# Mutating a nanobody against an actinomycete class B acid phosphatase

The nanobody covers a patch of a class B acid phosphatase from Actinomycetes where a short strand lies between helices and loops, presenting a mix of backbone, hydrophobic and charged groups.

Target sequence: MNLKGACAVVLAATALTATALSGTASAAPSTLPSYSQWQADVKQAVDPVIPWLRDRVAQGGSKLAIVLDIDNTSLETEYNPGRPNKPVLAVAQWADQHNVSVLFVTARTSSSSARSQLGSAGYPVDGICTRQSGEGTAEGKQRCRRELTEEGYTITANIGNRSTDLEGGDYERGFKLPDYDGQLS

Starting nanobody: EVQLQASGGGLVQAGGSLRLSCAASGRTSKIQDMAWFRQAPGKEREFVTAIRVRAGRTSYTDSVKGRFTISRDNAKNTVYLEMNSLKPEDTAVYYCATTLIFENPLGHSESDYNYWGQGTQVTVSS

Predicted complex (target, then binder):
Amino acid sequence: MNLKGACAVVLAATALTATALSGTASAAPSTLPSYSQWQADVKQAVDPVIPWLRDRVAQGGSKLAIVLDIDNTSLETEYNPGRPNKPVLAVAQWADQHNVSVLFVTARTSSSSARSQLGSAGYPVDGICTRQSGEGTAEGKQRCRRELTEEGYTITANIGNRSTDLEGGDYERGFKLPDYDGQLS
Amino acid sequence: EVQLQASGGGLVQAGGSLRLSCAASGRTSKIQDMAWFRQAPGKEREFVTAIRVRAGRTSYTDSVKGRFTISRDNAKNTVYLEMNSLKPEDTAVYYCATTLIFENPLGHSESDYNYWGQGTQVTVSS
């Protein structure tokens, strides 16, 4: 008779569908890139700044300045709180070495705290303008740049990571750093 | 880098007037703001008034508004504090201070100012 004694051994290929390497039960996926990717994106956005400034300084004028946002622009507030964003620090140091004022325009409301953090991070600080109570972010930054211009500064470059940093003019050229659709504030 | 000399203090009767001067020397072309602070005996030093020297914008603590006036003589690198309608509670050592950093709004804290004068005594008797 048939050599086919059917032993239906169900191979329970309990080959677990390679579920979930459980050791990685992490928080919901972040929409922010890695630190190294953020730095690469910052470098790409910042690379044209010094060439622009060199050409602009060569055209002359007095009281030339740059304006920098603080959080997630000059400082690595999300990734490494209080640490300098090195590509931006290099711009600020270049400006200082070439008699271009380094000014900060920020949504923060405390200039003394901001000055302390920027100084510890190695920034030259020639001025800080903060948001006033009751102002929107873009409104406060526009007011700051207007007031700096009224003080006689020519804001050659305006550098920030949020669209509100660039709204409303009163600068010769804007440089937008990445904020990943607002994921960096 | 900046030196400040305050003068003009003295003894006055309540209701009287005094004018303080703060002369700056050194790197005066970089001065952004000049301020007056005061320290009464046994109290912390407190903000009185400040001026943005180029624009002339001023700020005053509430207790001196309408009585005190800050002004600047750019040619002399000097600020003045005209004090009118003086009260015994205005008795203090008055200090001038300055910063080379543009700050908006004007700084009201001691830490907003990097260079300080010696101070001049104002005494208001009743």
């Amino acid at each position: 008779m048939n050599l086919k004694g059917a032993c239906a051994v169900v191979l329970a290929a309990t080959a677990l569908t390679a579920t979930a390497l459980s050791g990685t039960a992490s928080a919901a996926p972040s929409t922010l890139p890695s630190y190294s990717q953020w730095q690469a994106d910052v470098k790409q956005a910042v690379d044209p700044v010094i060439p622009w400034l060199r050409d602009r300084v060569a055209q002359g004028g007095s009281k030339l300045a740059i304006v920098l946002d603080i959080d997630n622009t000059s400082l690595e507030t999300e990734y490494n709180p209080g640490r300098p964003n090195k590509p931006v620090l290099a711009v600020a140091q270049w400006a200082d070495q070439h008699n271009v004022s380094v000014l900060f325009v920020t949504a923060r409301t405390s200039s003394s705290s901001a000055r302390s953090q920027l100084g510890s991070a190695g920034y030259p600080v020639d001025g800080i303008c903060t948001r006033q109570s009751g102002e929107g972010t873009a409104e406060g930054k526009q007011r700051c740049r207007r007031e700096l211009t009224e003080e006689g500064y020519t804001i050659t470059a305006n550098i920030g990571n949020r669209s509100t940093d660039l709204e409303g003019g009163d600068y010769e050229r804007g440089f937008k750093l990445p904020d990943y659709d607002g994921q960096l504030s | 880098e900046v030196q400040l000399q305050a003068s003009g203090g003295g003894l006055v009767q309540a209701g009287g007037s005094l004018r303080l001067s703060c002369a700056a020397s050194g790197r005066t072309s970089k001065i952004q703001d000049m301020a007056w602070f005061r320290q009464a005996p046994g109290k912390e030093r407190e903000f009185v008034t400040a001026i943005r020297v180029r624009a002339g914008r001023t700020s005053y603590t509430d207790s001196v508004k309408g009585r005190f006036t800050i002004s600047r003589d750019n040619a002399k690198n000097t600020v003045y504090l005209e004090m009118n309608s003086l009260k015994p509670e205005d008795t203090a050592v008055y200090y001038c201070a300055t910063t080379l950093i543009f700050e908006n709004p004007l700084g009201h804290s001691e830490s907003d100012y990097n260079y300080w004068g010696q101070g001049t005594q104002v005494t208001v008797s009743s």

All structures and changes in binding are computed, and none is confirmed by experiment. Numbering runs sequentially along each chain rather than by an antibody scheme. Each variant is built on and compared with the parent sequence, the best design so far, which changes only where stated.

## N104Y

Binder N104, in CDR3, makes backbone hydrogen bonds with target I128 and T130, packs against C129 and hydrogen-bonds to E147. Per the model, binding after N104Y moves downward from the parent sequence. The variant has no reliable pose; a ring may be too bulky here.

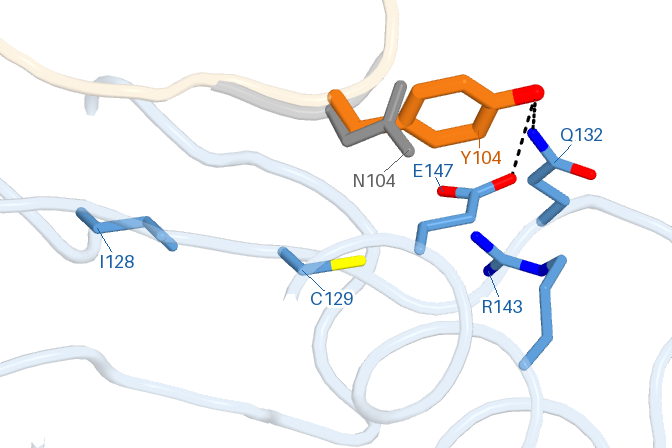
N104Y, with the old side chain gray, the new one orange, and target residues including I128, C129 and E147 blue. In every panel, a dashed line is a polar contact in that particular model; the text follows the consensus of the predictions, so the two can differ.

## I101L

Binder I101, in CDR3, rests against target G127. The I101L binder is predicted to be a weaker hit than the parent sequence. Its placement is uncertain, but since leucine is equally large and hydrophobic, shape probably matters.

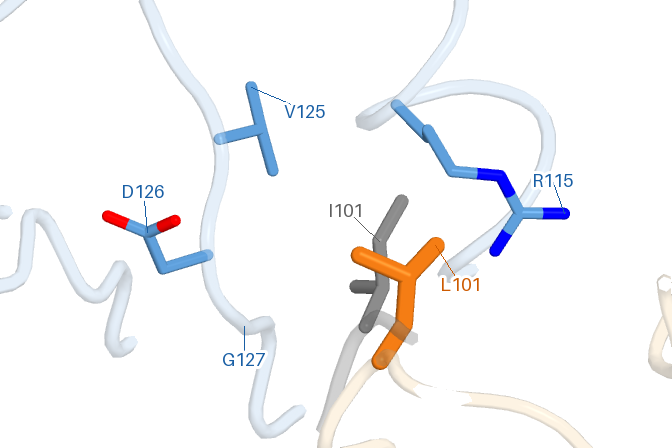
I101L near target V125, D126 and G127.

## L100S

Binder L100, in CDR3, only grazes target D126. With L100S, the binder is expected to grip about as tightly as the parent sequence, which stays. Serine grazes D126 too, suggesting that this side chain contributes little.

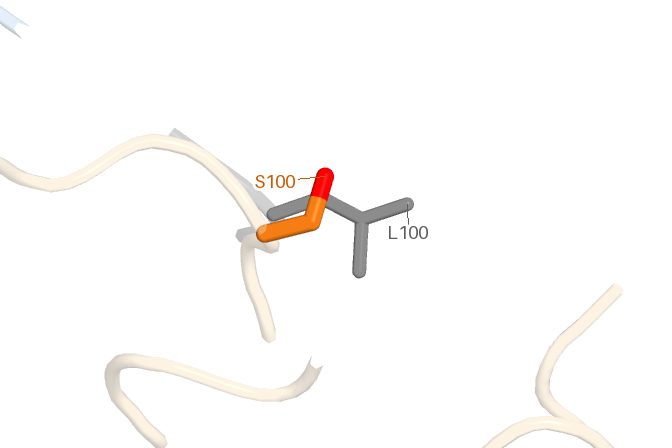
L100S, with no target residue close enough to draw.

## D112Y

Binder D112, in CDR3, forms a salt bridge with target R115. Modelled binding drops after D112Y. No dependable pose emerges, and losing the charge that pairs with the arginine is a plausible cause.

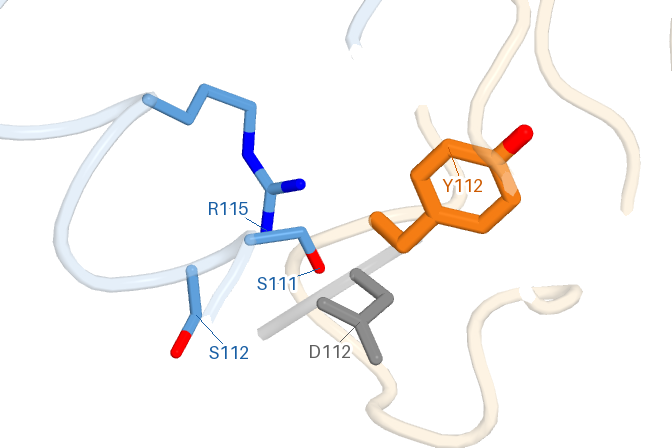
D112Y near target S111, S112 and R115.

## Q32Y

Binder Q32, in CDR1, lightly touches target Y153. Q32Y gives a weaker predicted hit than the parent sequence. The model cannot place it with confidence; perhaps there is too little room for a ring.

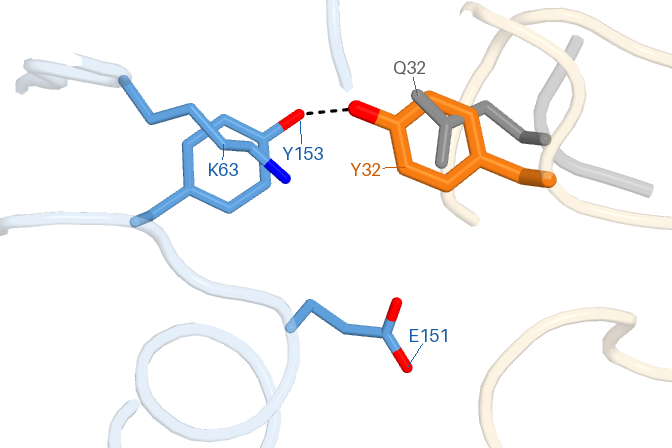
Q32Y near target K63, E151 and Y153.

## N104F

Binder N104 lies along target I128, C129 and T130 and hydrogen-bonds to E147. Once N104F is made, the predicted grip is looser than that of the parent sequence. The pose is again unresolved. Both aromatics fare poorly, pointing to bulk or the lost amide rather than tyrosine's hydroxyl.

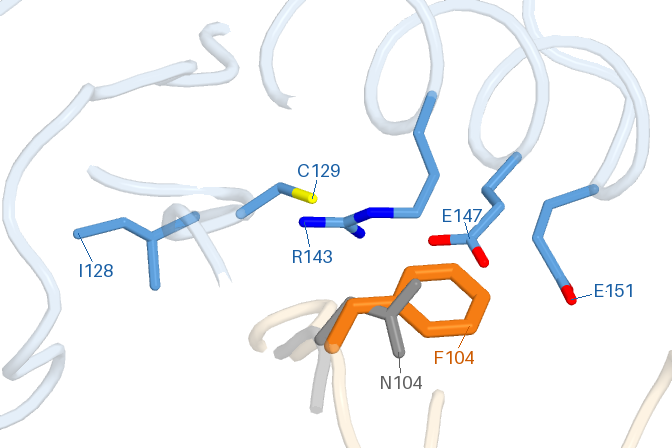
N104F near target I128, C129, R143 and E147.

## R52I/R57I

In the binder's CDR2, R52 packs against target E151 and R57 brushes E147. Computed binding moves downward with R52I/R57I. No trustworthy pose results. Removing two positive charges beside an acidic helix is likely unfavorable, though the mutations cannot be judged separately.

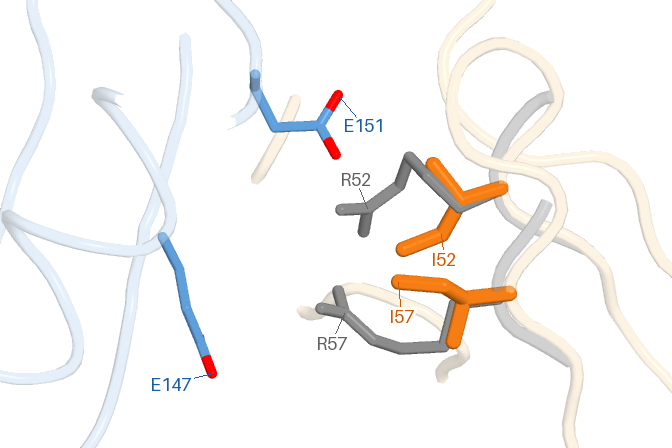
R52I/R57I laid onto the earlier design's pose, near target E147 and E151.

## E103D

Binder E103, in CDR3, hydrogen-bonds to target S111 and forms a salt bridge with R115. The E103D binder is modelled as a weaker hit than the parent sequence. Its position is poorly defined. Aspartate keeps the charge but is one carbon shorter, so reach may matter.

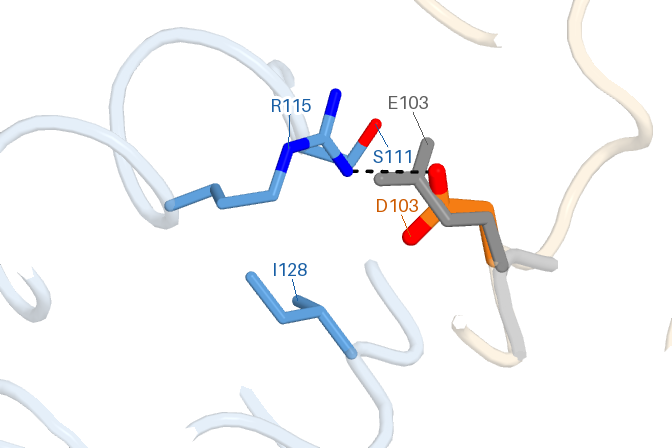
E103D near target S111, R115 and I128.

## R52H/F102K

Binder R52 leans on target E151, while F102 in CDR3 makes backbone hydrogen bonds with target D126 and I128 and packs against L148 and E151. With R52H/F102K, the binder is expected to hold on more loosely. No clear pose is found. Lysine probably replaces the ring's packing poorly, but R52H could also be responsible.

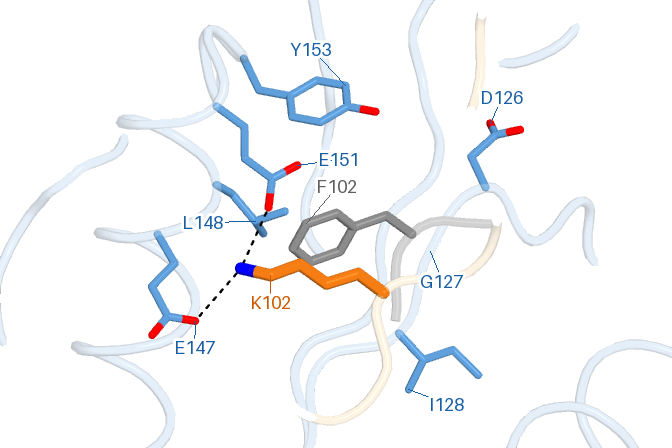
F102K near target I128, L148, E151 and Y153.

## K30R/N114H

Neither binder K30 in CDR1 nor N114 in CDR3 touches the target consistently. Per the model, K30R/N114H lowers binding relative to the parent sequence. The variant lacks a settled pose, and the contacts offer no explanation.

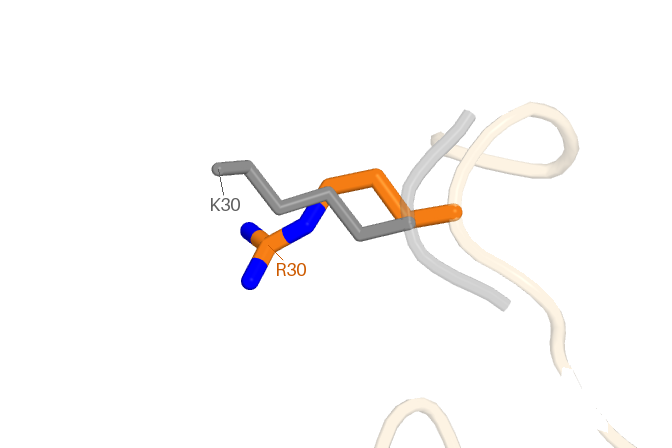
K30R, with no target residue within drawing distance.

## Q32I

Binder Q32 has only its glancing contact with target Y153. Q32I yields a stronger predicted hit and becomes the parent sequence. Isoleucine brushes target E151 and Y153. Elsewhere, binder R54 no longer sits close to the like charge of target K63, and binder I101 eases off G127. A compact hydrophobic side chain may fit where tyrosine does not, and reduced repulsion could help.

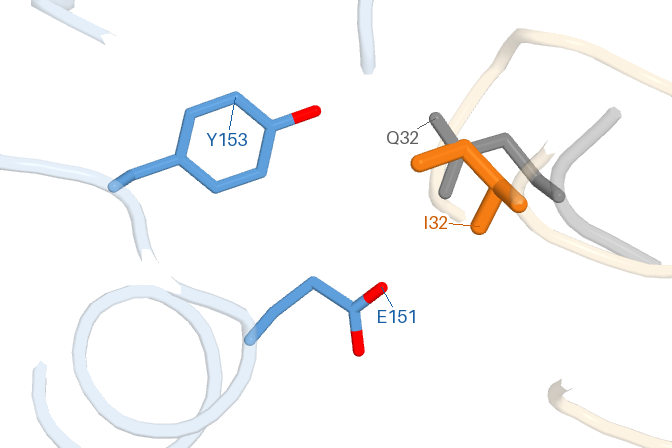
Q32I near target E151 and Y153.

## K30R

Binder K30 has no lasting contact with the target. Once K30R is made, the binder is expected to grip more tightly, and the mutation carries forward. Arginine grazes target N99 and D126, and binder I32 now packs against E151, which may account for the gain. The earlier decline with K30R/N114H could reflect N114H or the absence of I32.

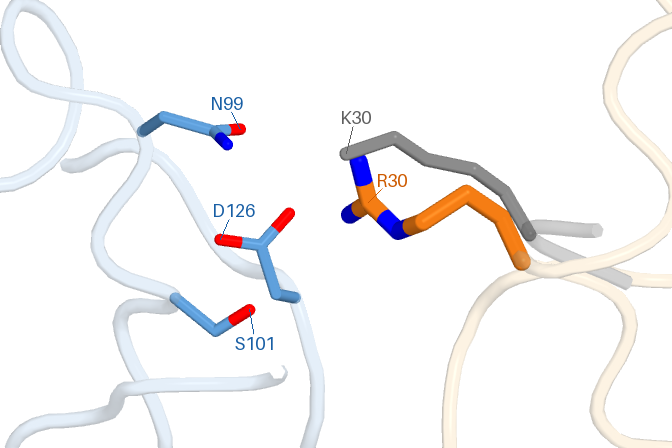
K30R near target N99, S101 and D126.

## I101T

Binder I101 now lightly touches target V125, D126 and G127. Modelled binding falls far below that of the parent sequence after I101T. The pose becomes uncertain. Threonine keeps the branching but is smaller and polar; together with leucine, it suggests a need for both isoleucine's shape and its hydrophobicity.

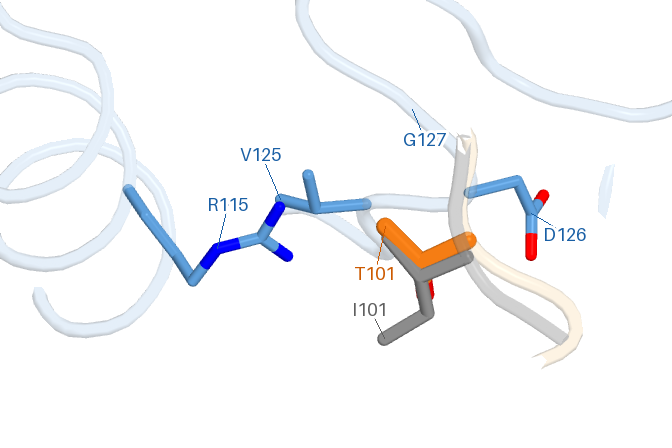
I101T near target V125, D126 and G127.

## R30Q/E103I

Binder R30 grazes target N99 and D126, and binder E103 pairs with target R115. The R30Q/E103I binder is a stronger predicted hit and becomes the parent sequence. Q30 makes no steady contact, while I103 packs against target R115 and I128. Binder R57 gains a salt bridge with target E147, and binder N104 regains backbone hydrogen bonds with target I128 and T130. Nonpolar packing may seat CDR3 better, though this variant alone cannot separate the mutations.

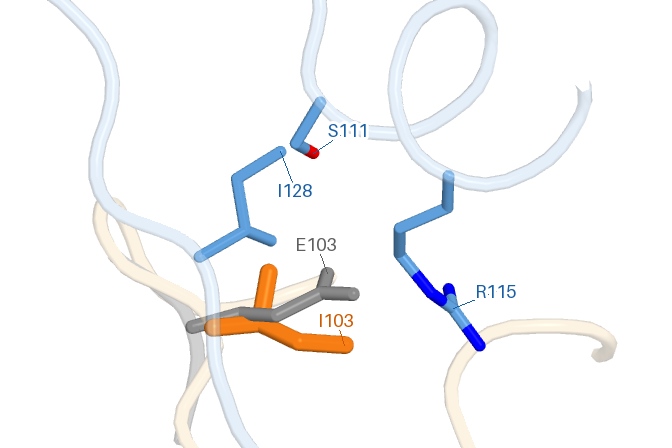
E103I near target S111, R115 and I128.

## R54G/D112N

Binder R54, in CDR2, hydrogen-bonds to the backbone of target E150 and E151 and packs against E151; binder D112 pairs with target R115. With R54G/D112N, the predicted grip is far looser than that of the parent sequence. Binder G54 and A55 make backbone hydrogen bonds to target E151, but N112 has no steady contact. The new bonds apparently cannot replace the arginine's contacts and the salt bridge, whose separate shares are unknown.

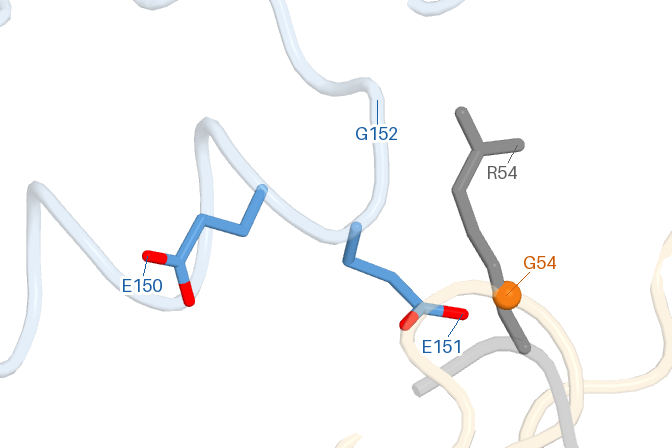
R54G near target E150, E151 and G152.

## I103E

Binder I103 packs against target R115 and I128. Per the model, binding moves sharply downward after I103E. Glutamate recovers its bonds to target S111 and R115, but backbone hydrogen bonds from binder N104 to target T130 and from binder S111 to target R115 disappear. This reversion isolates position 103: isoleucine is favored, probably because its packing supports the loop better than a charge pair does.

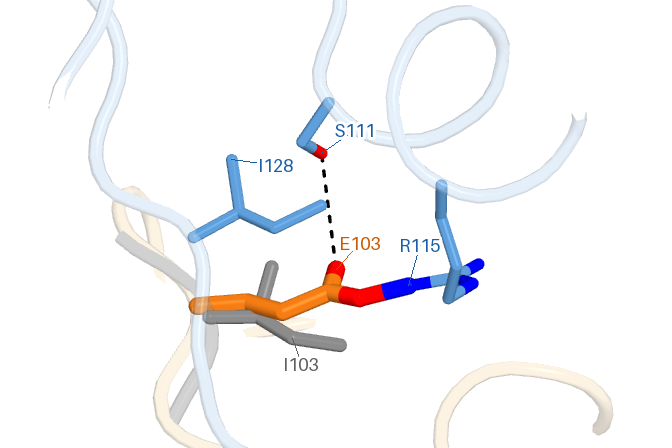
I103E near target S111, R115 and I128.

## I103V

Binder I103 in the parent sequence lies against target R115 and I128. The I103V binder is predicted to be a much weaker hit. Valine only skims target S111, R115 and I128. As with aspartate against glutamate, one carbon fewer seems to leave the side chain short of its partners.

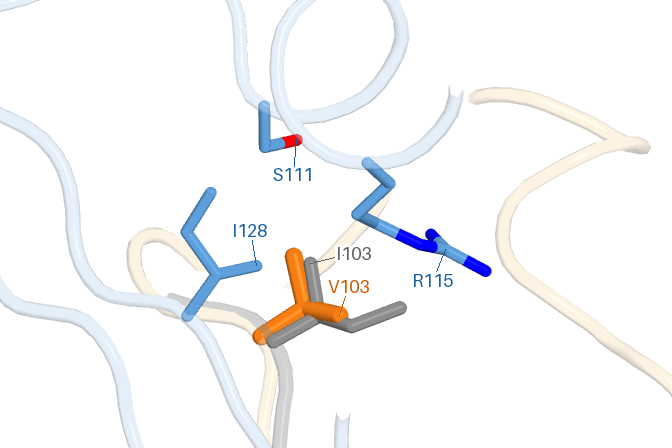
I103V near target S111, R115 and I128.

## F102Y

Binder F102 makes backbone hydrogen bonds with target D126 and I128 and packs against L148 and E151. Once F102Y is made, the binder is expected to grip more tightly, and the mutation is kept. Tyrosine makes the same contacts, so they do not explain the gain.

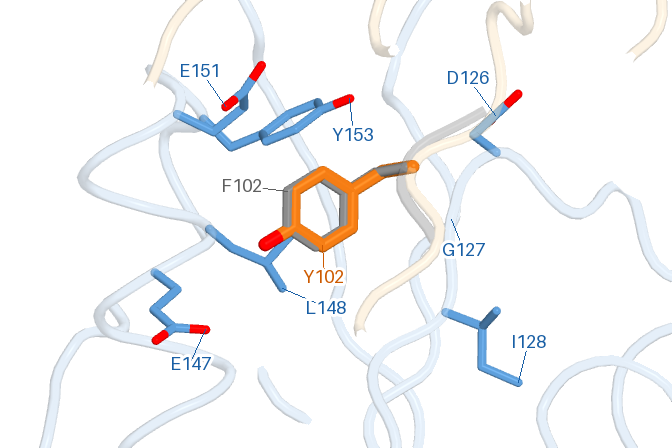
F102Y near target D126, I128, L148 and E151.

## What the predictions favor

The best design carries K30Q/Q32I/F102Y/E103I. It is predicted to bind far better than the starting nanobody, with a confidently modelled interface.

Its sequence: EVQLQASGGGLVQAGGSLRLSCAASGRTSQIIDMAWFRQAPGKEREFVTAIRVRAGRTSYTDSVKGRFTISRDNAKNTVYLEMNSLKPEDTAVYYCATTLIYINPLGHSESDYNYWGQGTQVTVSS

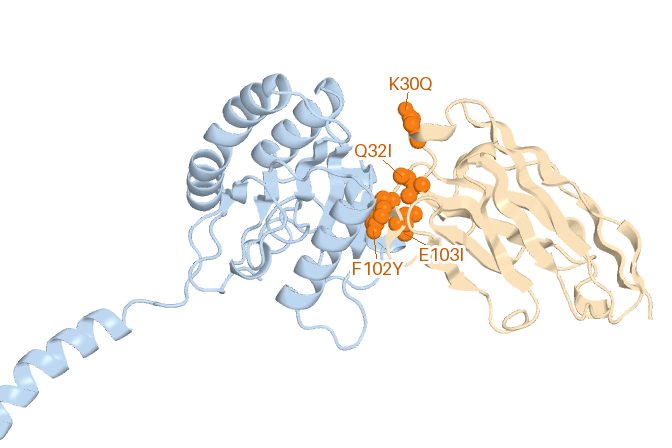
The whole final complex, with the target pale blue, the binder pale orange, and side chains that differ from the start as orange spheres.

The predictions favor a CDR3 whose positions 102 and 104 pair through their backbone with target D126, I128 and T130. Binder position 102 suits an aromatic ring, preferably tyrosine, against target L148 and E151. Position 103 needs a hydrophobic side chain long enough to pack against target R115, with isoleucine the best tried. Position 104 suits asparagine, which also hydrogen-bonds to target E147.

Charged residues flank this core. Binder D112 pairs with target R115, binder R57 pairs with target E147, and binder R52 and R54 pack against target E151, although R54 again lies near the like charge of target K63. These arginines are changed only in double mutants, so their individual value is uncertain. At the margins, isoleucine is favored at binder positions 32 and 101, position 100 tolerates serine, and Q30 has no demonstrated benefit of its own.

The models argue against rings at binder position 104, tyrosine at 32 or 112, acidic residues or valine at 103, leucine or threonine at 101, and stripping the charges that face the target's acidic helix and R115.